Nanobody design against an ATP synthase delta/epsilon domain protein

The target is a protein from the bacterial candidate phyla that contains the N-terminal domain of the ATP synthase F1 delta/epsilon subunit. The site considered here lies mostly on its beta strands, with a few loop residues alongside. The binder is a 121-residue nanobody (VHH) with three binding loops, CDR1, CDR2 and CDR3.

Target sequence: MAEQPRFKVKVFSPYQTFYKGTALSLSAQNATGPFDVLFNHGNFFTLISPGIVRVDTGYDTVEIEVTRGIMRVADNNVTLFANV

Starting binder: EVQLVESGGGLVQAGGSLRLSCAASGRTSDTVDMGWFRQAPGKERTFVARIIPFIDFPYYADSVKGRFTISRDNAKNTVYLQMNSLKPEDTAIYYCAAETLLGDDDEYDYWGQGTQVTVSS

Predicted structure:
Amino acid sequence: MAEQPRFKVKVFSPYQTFYKGTALSLSAQNATGPFDVLFNHGNFFTLISPGIVRVDTGYDTVEIEVTRGIMRVADNNVTLFANV
Amino acid sequence: EVQLVESGGGLVQAGGSLRLSCAASGRTSDTVDMGWFRQAPGKERTFVARIIPFIDFPYYADSVKGRFTISRDNAKNTVYLQMNSLKPEDTAIYYCAAETLLGDDDEYDYWGQGTQVTVSS
């Protein structure tokens, strides 16, 4: 059975990694409101507003409380450096 | 697919300084973390410092905090370790390492050959 397309994700702080792996989707929020990242999302760089970042791994949902952060989306890779 | 080359090691007296360089080449755009580790003879390799390249955020082991400074030159894809107030216990082989998103684990994927630092009393 073909799997849905996935992208690579790392969500971390200077002191720990909250998630590193693949995802079907990631939900987060910035100054304009909530947004979702899926496979083949366009490149973008944003500050992350306080809230829960949700990573749908296809098997479970990883929820990460973020007070602030910086996210980069490029080439089916998502990097979120959180709580800085 | 990332190559790391260290330089700048040598012999220095206690209280002295050295600056290590780690030049990265190859596919560096996926690099999320770069750092320095060291290994003294007969000991485990231990963490020294790391930097998060896309925001230039440094982090240090307690044993080197205030004495060592990690930095990056984005234009040269080079990470530096400025080591000041060196002590004999800083004697070790220093390794540069990089983590990419292409690996599935939370481990450094690429390592340099190491450069020897020797601090005499």

All structures and binding outcomes here are computed, and none has been measured. Residues are numbered sequentially along each chain, not by an antibody scheme. Each candidate carries mutations in the binder and is compared with the incumbent, the best design so far. The first incumbent is the starting nanobody, which the modelling cannot place reliably on the target.

1. True or false: I52V/E99D would boost the binder's predicted affinity for the target. Prediction: false; affinity stays about level. The mutations shorten a hydrophobic side chain in CDR2 and an acidic one in CDR3. Neither the candidate nor the starting design settles into a reliable position, so there are no contacts to compare. The starting design stays.

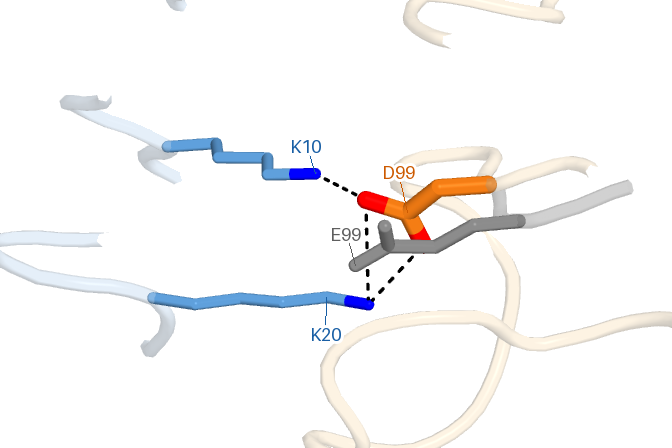
E99D near target K10 and K20, with the old side chain gray, the new one orange and target residues blue, as in all the close-ups. Only one of the repeated predictions is pictured each time, with dashes for its possible hydrogen bonds; a bond that most other predictions lack is treated as absent in the text.

2. Is the F57W variant the better binder here? Prediction: no, it is comparable. The original phenylalanine in CDR2 has no dependable placement, while the larger tryptophan is modelled against target P14 and F81. Such ring packing is chemically reasonable but brings no clear gain, and the mutation is not kept.

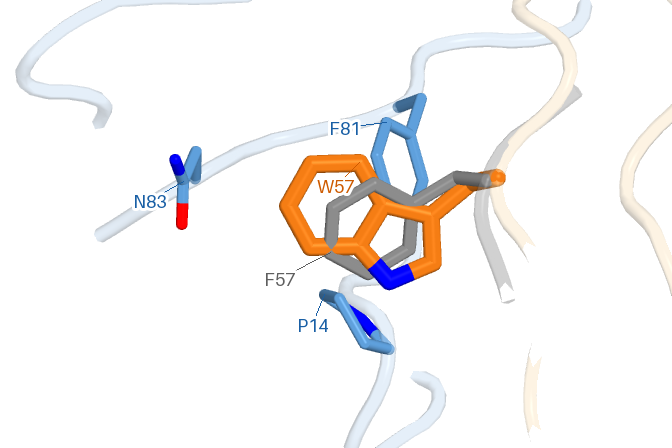
F57W with target P14, F81 and N83.

3. If you tried E99D/D106L, what outcome for binding would you anticipate? Prediction: essentially no change. Both positions are in CDR3 and had no trustworthy contacts before. D99 now forms salt bridges with target K10 and K20, while L106 only grazes K20. The charges match, yet the candidate is no better overall and is set aside.

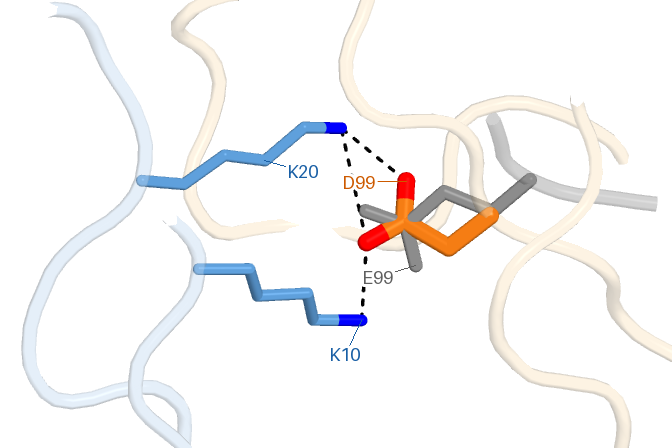
E99D with target K10 and K20.

4. Give a verdict on D33Y/I52L: tighter, looser, or same binding? Prediction: much tighter. Where the start had no settled arrangement, Y33 in CDR1 now rests on target F12, and L52 in CDR2 lies against target F12 and F81. An aromatic ring and a leucine plausibly cover these phenylalanines better than a pair that includes a charged aspartate, though this candidate cannot divide the credit. It becomes the incumbent.

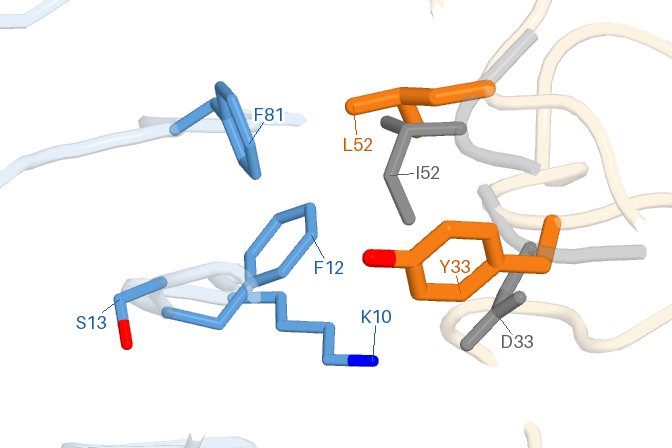
D33Y/I52L with target K10, F12, S13 and F81.

5. Evaluate E99D/G103T: better binder, worse binder, or equivalent? Prediction: worse binder. In CDR3, D99 keeps the salt bridges that E99 makes with target K10 and K20, and T103 merely brushes K20, as the glycine does. Binder R50 even gains a hydrogen bond to the backbone of target P14, and the backbone of binder L101 gains one to target K8. These contacts do not explain the decline, and the incumbent stays.

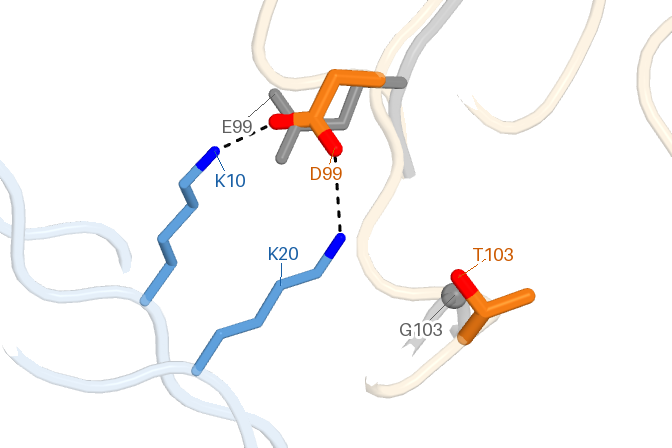
E99D/G103T with target K10 and K20.

6. Would R50M/F54I hurt how this binder sticks to the target? Prediction: yes, badly, and the candidate has no reliable placement. In the incumbent's CDR2, R50 makes only glancing contact with target P14, but F54 nestles against target F45, I70, R72 and T79. Isoleucine may be too small to replace that broad ring, although losing the arginine could also matter. Neither mutation is kept.

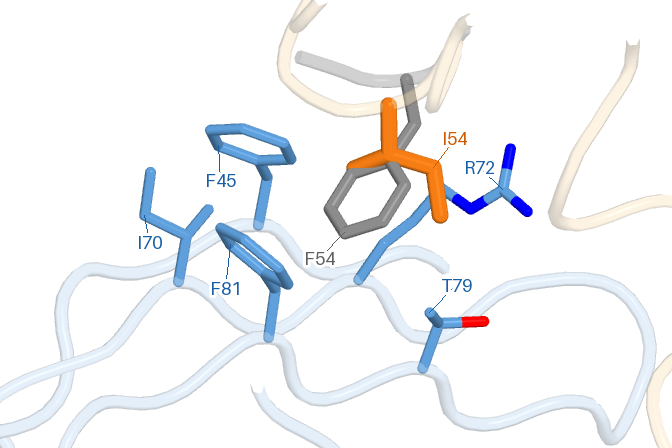
F54I laid onto the incumbent's pose, with target F45, I70, R72, T79 and F81.

7. True or false: S29R/I55V would raise the binder's predicted affinity. Prediction: false; affinity falls sharply. The incumbent's S29, in CDR1, sits against target D75 and hydrogen-bonds to it, while its backbone bonds to target N77. Its I55, in CDR2, contacts target I70 and F81. The candidate finds no convincing fit and is dropped. Arginine may be too bulky despite the nearby acid, or valine too short.

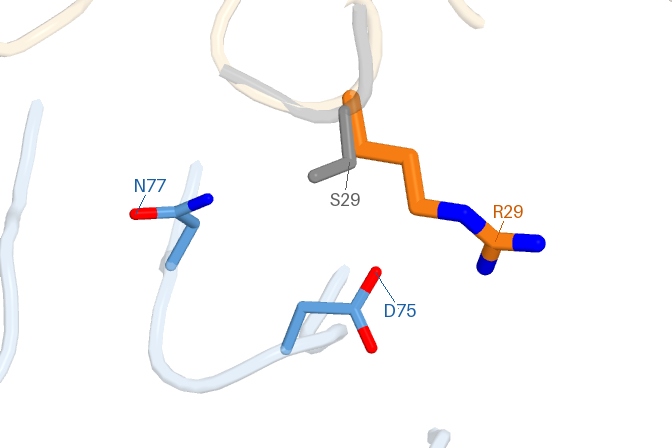
S29R laid onto the incumbent's pose, with target D75 and N77.

8. Is the I55D/D106A variant the better binder? Prediction: no, far worse, with no dependable binding position. Aspartate puts a charge where I55 meets the hydrophobic target residues I70 and F81. Alanine removes the group through which D106 forms a salt bridge with target K10 and a hydrogen bond with target T17. Either mismatch could be responsible, and the incumbent stands.

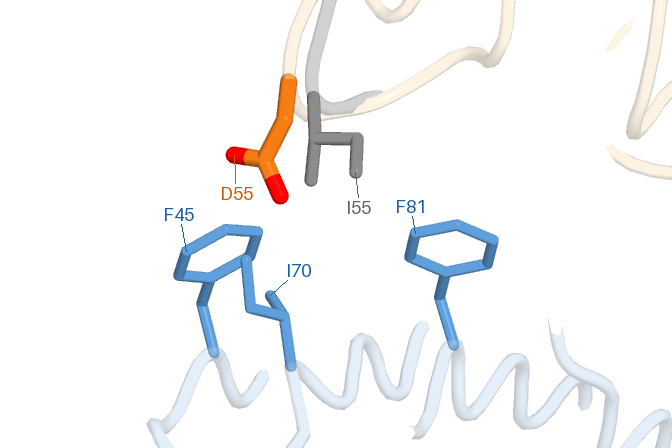
I55D laid onto the incumbent's pose, with target F45, I70 and F81.

9. What would you anticipate for binding with L52T/G103I? Prediction: a steep decline. L52 spans target F12 and F81, whereas the smaller, more polar T52 reaches only F81. Like the glycine, I103 just skims target K20. Binder S29 loses its packing on target D75 but gains a backbone hydrogen bond to target R72, and binder D104 gains a salt bridge with target K8. Thinner cover over F12 is a plausible cause, though not an isolated one. The candidate is discarded.

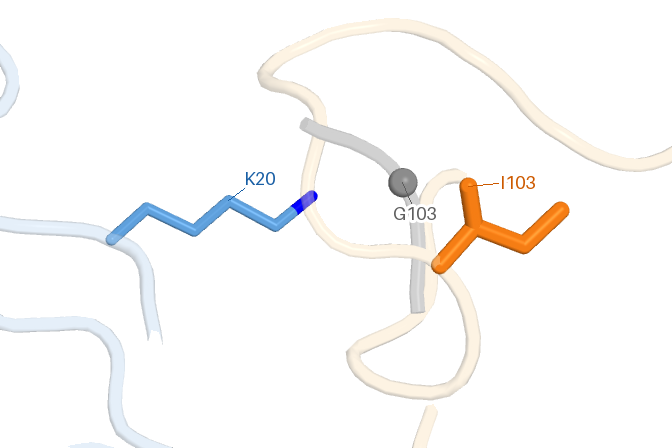
G103I with target K20.

10. Give a verdict on T31E/E99Y: tighter, looser, or the same? Prediction: much looser, and the complex is no longer modelled with confidence. T31 in CDR1 has only a light contact with target R72, while E99 pairs with target K10 and K20. Tyrosine cannot make those salt bridges, which may account for the loss, but the new charge at position 31 may also contribute. The incumbent remains.

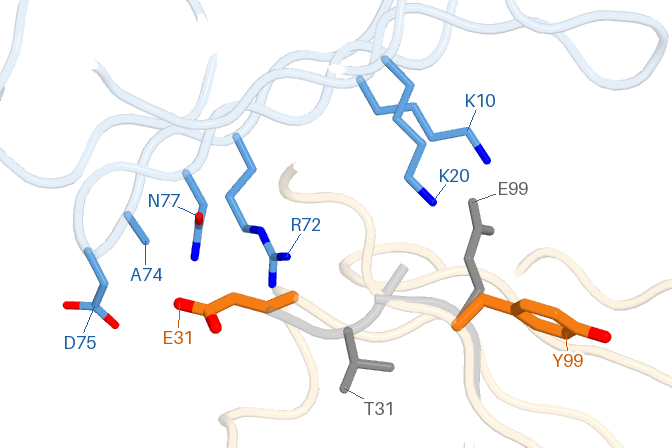
T31E/E99Y laid onto the incumbent's pose, with target K10, K20, R72 and D75 among the residues drawn.

11. Evaluate V32A/D105L: better, worse, or equivalent? Prediction: a far worse binder, with no settled position. V32 in CDR1 leans on target K10 and F12, and alanine offers them less surface. D105 in CDR3 hydrogen-bonds to target K20 through its backbone, so leucine could disturb that bond only indirectly, perhaps by reshaping the loop. Neither mutation is carried forward.

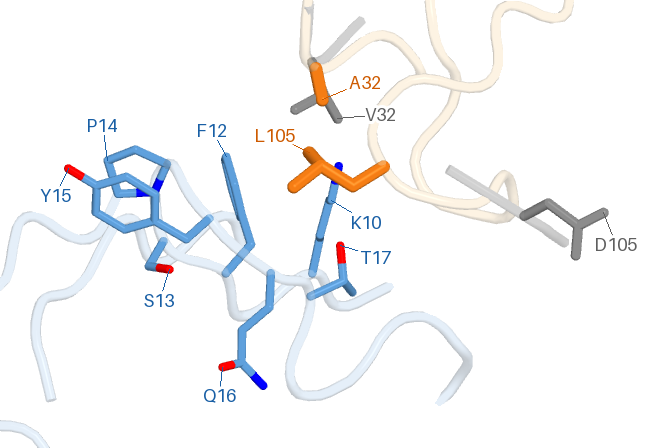
V32A/D105L laid onto the incumbent's pose, with target K10, F12 and the stretch through T17.

12. Would Y33E hurt binding? Prediction: yes, severely. The tyrosine lies on target F12, and with glutamate in its place the binder cannot be docked reliably. The starting design also has an acid here and is likewise poorly placed, which suggests that F12 needs a ring or similar nonpolar surface opposite it. Y33 stays.

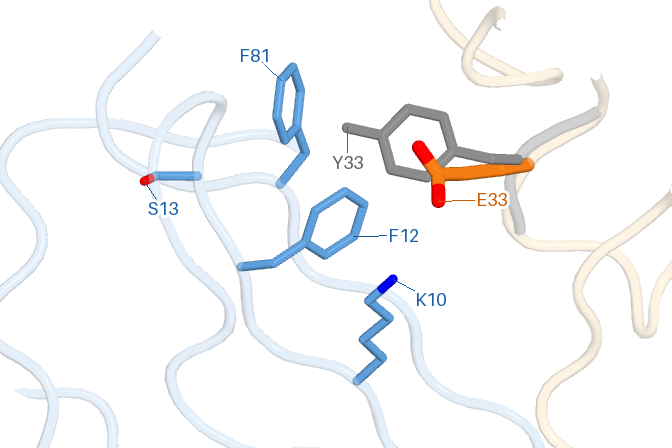
Y33E with target K10, F12, S13 and F81.

13. True or false: E99S would boost predicted affinity. Prediction: false; affinity drops a long way. Serine is short and neutral, so it cannot replace the glutamate's salt bridges with target K10 and K20, and the modelled complex becomes uncertain. As the only mutation, it points to this charge pairing as an anchor for CDR3. E99 is retained.

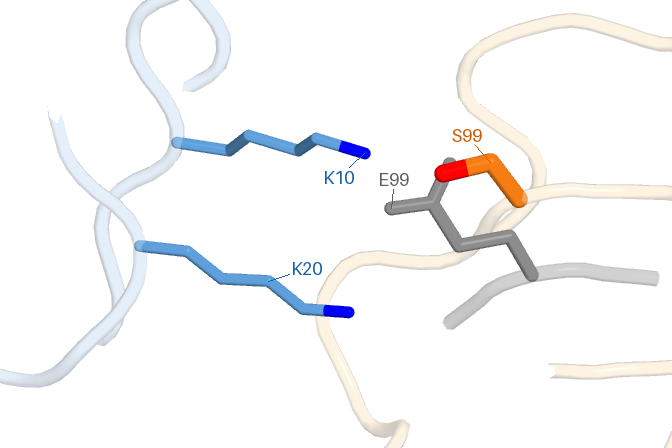
E99S with target K10 and K20.

14. Is V32A on its own the better binder? Prediction: no, it is worse. Valine's snug contact with target K10 and F12 fades to a light touch. Binder E99 loses its salt bridge to target K20, T100 its backbone bond to K20, and D30 its hydrogen bond to target N77. New contacts from binder S29, D30 and L101, to target N77, K8 and T79 respectively, apparently do not compensate. Valine seems to help seat the surrounding loops, and it stays.

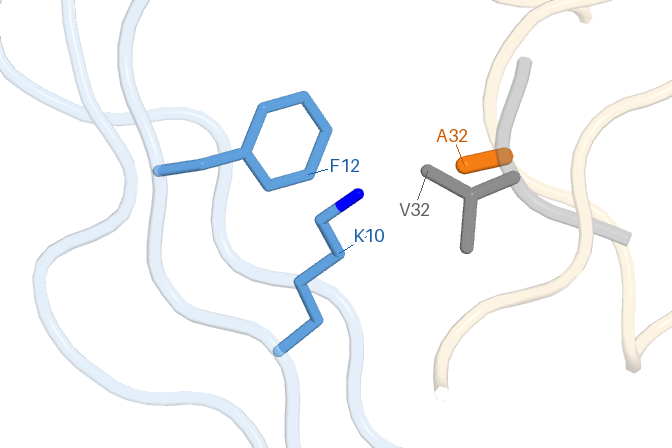
V32A with target K10 and F12.

15. If you tried F54N/F57Y, what would you expect for binding? Prediction: a large decline, with no credible placement. Asparagine replaces the CDR2 ring that covers target F45, I70, R72 and T79, while tyrosine adds a hydroxyl to the ring lying on target P14 and F81. The first is the more drastic change and the likelier cause, though the two are not separated. The incumbent holds.

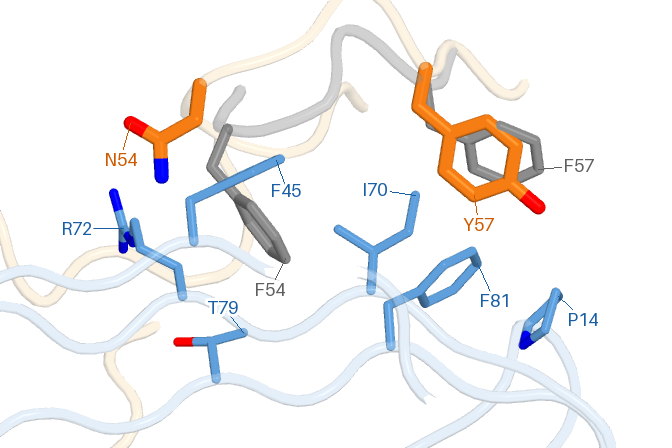
F54N/F57Y laid onto the incumbent's pose, with target P14, F45, I70, R72, T79 and F81.

16. Give a verdict on E99G: tighter, looser, or unchanged? Prediction: much looser. Glycine leaves no side chain to pair with target K10 and K20, and the binder again lacks a dependable position. Large, small and absent neutral side chains have all accompanied big losses here, so the missing charge is the likely common factor. The mutation is rejected.

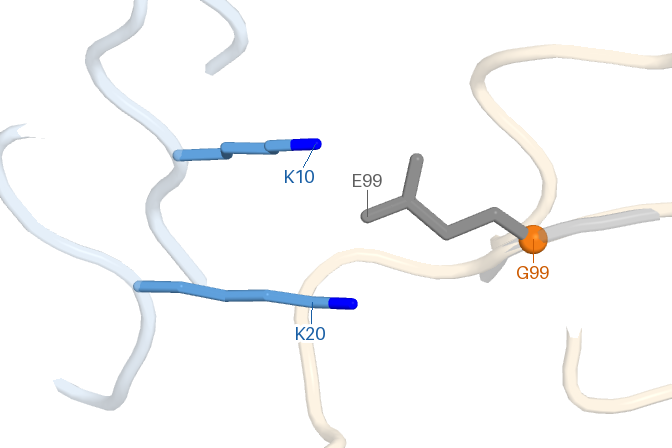
E99G laid onto the incumbent's pose, with target K10 and K20.

17. Evaluate G103T alone: better binder, worse binder, or equivalent? Prediction: a far better binder. G103 only brushes target K20, whereas the backbone of T103 hydrogen-bonds to it. Threonine is less flexible than glycine and may hold CDR3 in a shape that allows this bond. Candidate 5 differs only by E99D and lacks the bond, so the shorter acid appears to cancel the benefit. G103T joins the incumbent.

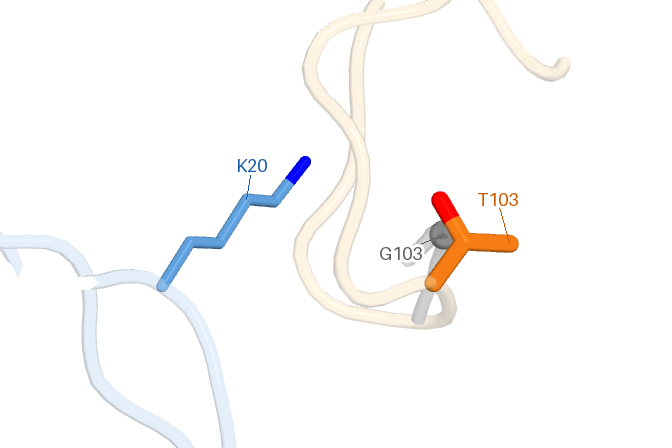
G103T with target K20.

18. Would T103Q/D106Y hurt how the binder holds on? Prediction: yes, greatly. The backbone bond from position 103 to target K20 is lost, as are the salt bridge from D106 to target K10 and its hydrogen bond to target T17. Both new residues merely graze K20. Either mutation could be unsettling CDR3, and both are dropped.

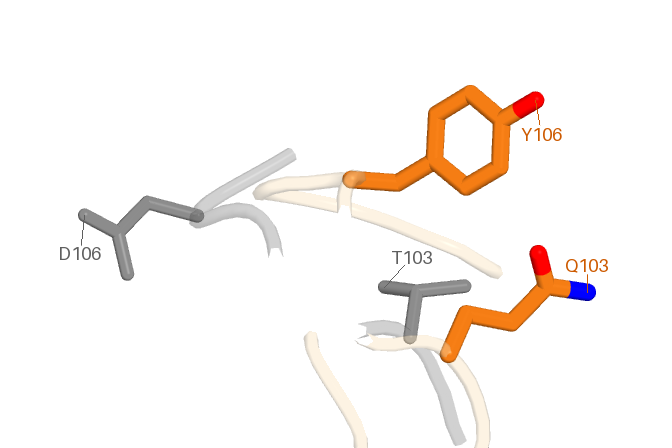
T103Q/D106Y with the old binder laid onto the new pose and no target residue close enough to draw.

19. True or false: D30S/F57W would increase predicted affinity. Prediction: true, affinity goes up. In CDR1, S30 gives up the aspartate's hydrogen bond to target N77 and only skims it. In CDR2, W57 keeps target F81 but loses P14. Binder E99 and L101 gain packing on target K10 and K20 respectively. Binder S29 trades a backbone bond to target N77 for one to R72, and binder R27 loses its bond to the backbone of target D75. This mixed picture does not clearly explain the gain or assign it to either mutation. The candidate becomes the incumbent.

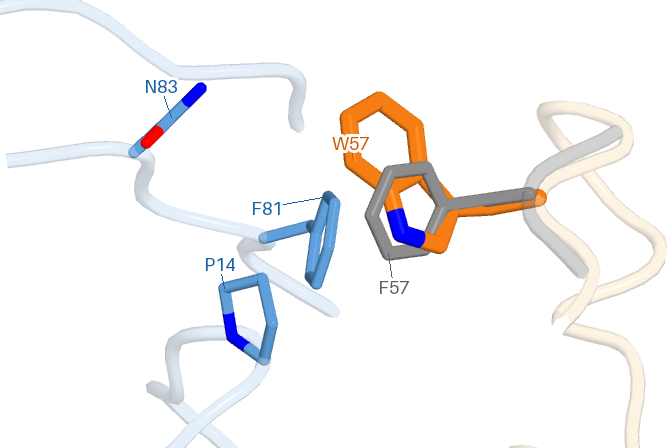
F57W with target P14, F81 and N83.

The best design overall carries D30S/D33Y/I52L/F57W/G103T. It has a confidently modelled interface and is predicted to bind far better than the start.

Final binder: EVQLVESGGGLVQAGGSLRLSCAASGRTSSTVYMGWFRQAPGKERTFVARILPFIDWPYYADSVKGRFTISRDNAKNTVYLQMNSLKPEDTAIYYCAAETLLTDDDEYDYWGQGTQVTVSS

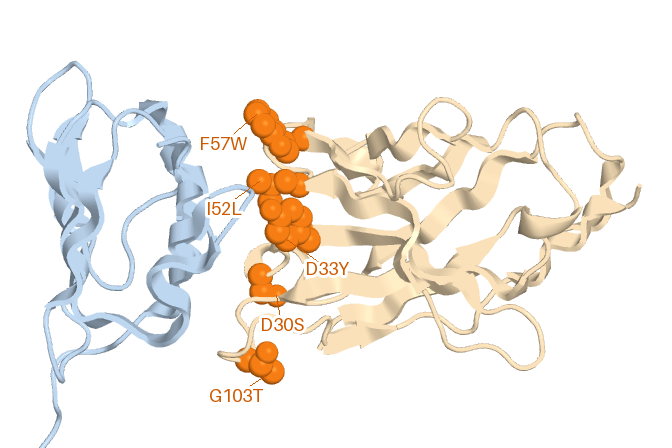
The whole final complex, with the target pale blue, the binder pale orange and side chains that differ from the start as orange spheres.

The predictions favor broad nonpolar cover over target F12, F45, I70 and F81. Binder V32, Y33 and L52 supply it at F12, while L52, F54, I55 and W57 cover the rest. Single mutations support keeping valine's bulk at 32 and the ring at 33. The evidence for the other positions comes largely from paired mutations and is less certain.

They also favor acids facing target K10 and K20: glutamate at binder 99 and, more tentatively, aspartate at 106, which also bonds to target T17. Threonine is preferred at 103, probably for loop shape, since its own bond to K20 is not evident in the final model. Backbone bonds from binder T100 and D105 to K20, and from L101 to target K8, complete the CDR3 contact. In CDR1, the small polar S29 and T31 meet target R72, and S29 also bonds to target D75.

The changes to avoid, on these predictions, are an acid at binder 33, a neutral residue at 99, aspartate at 99 alongside T103, and smaller or more polar replacements in the hydrophobic cluster.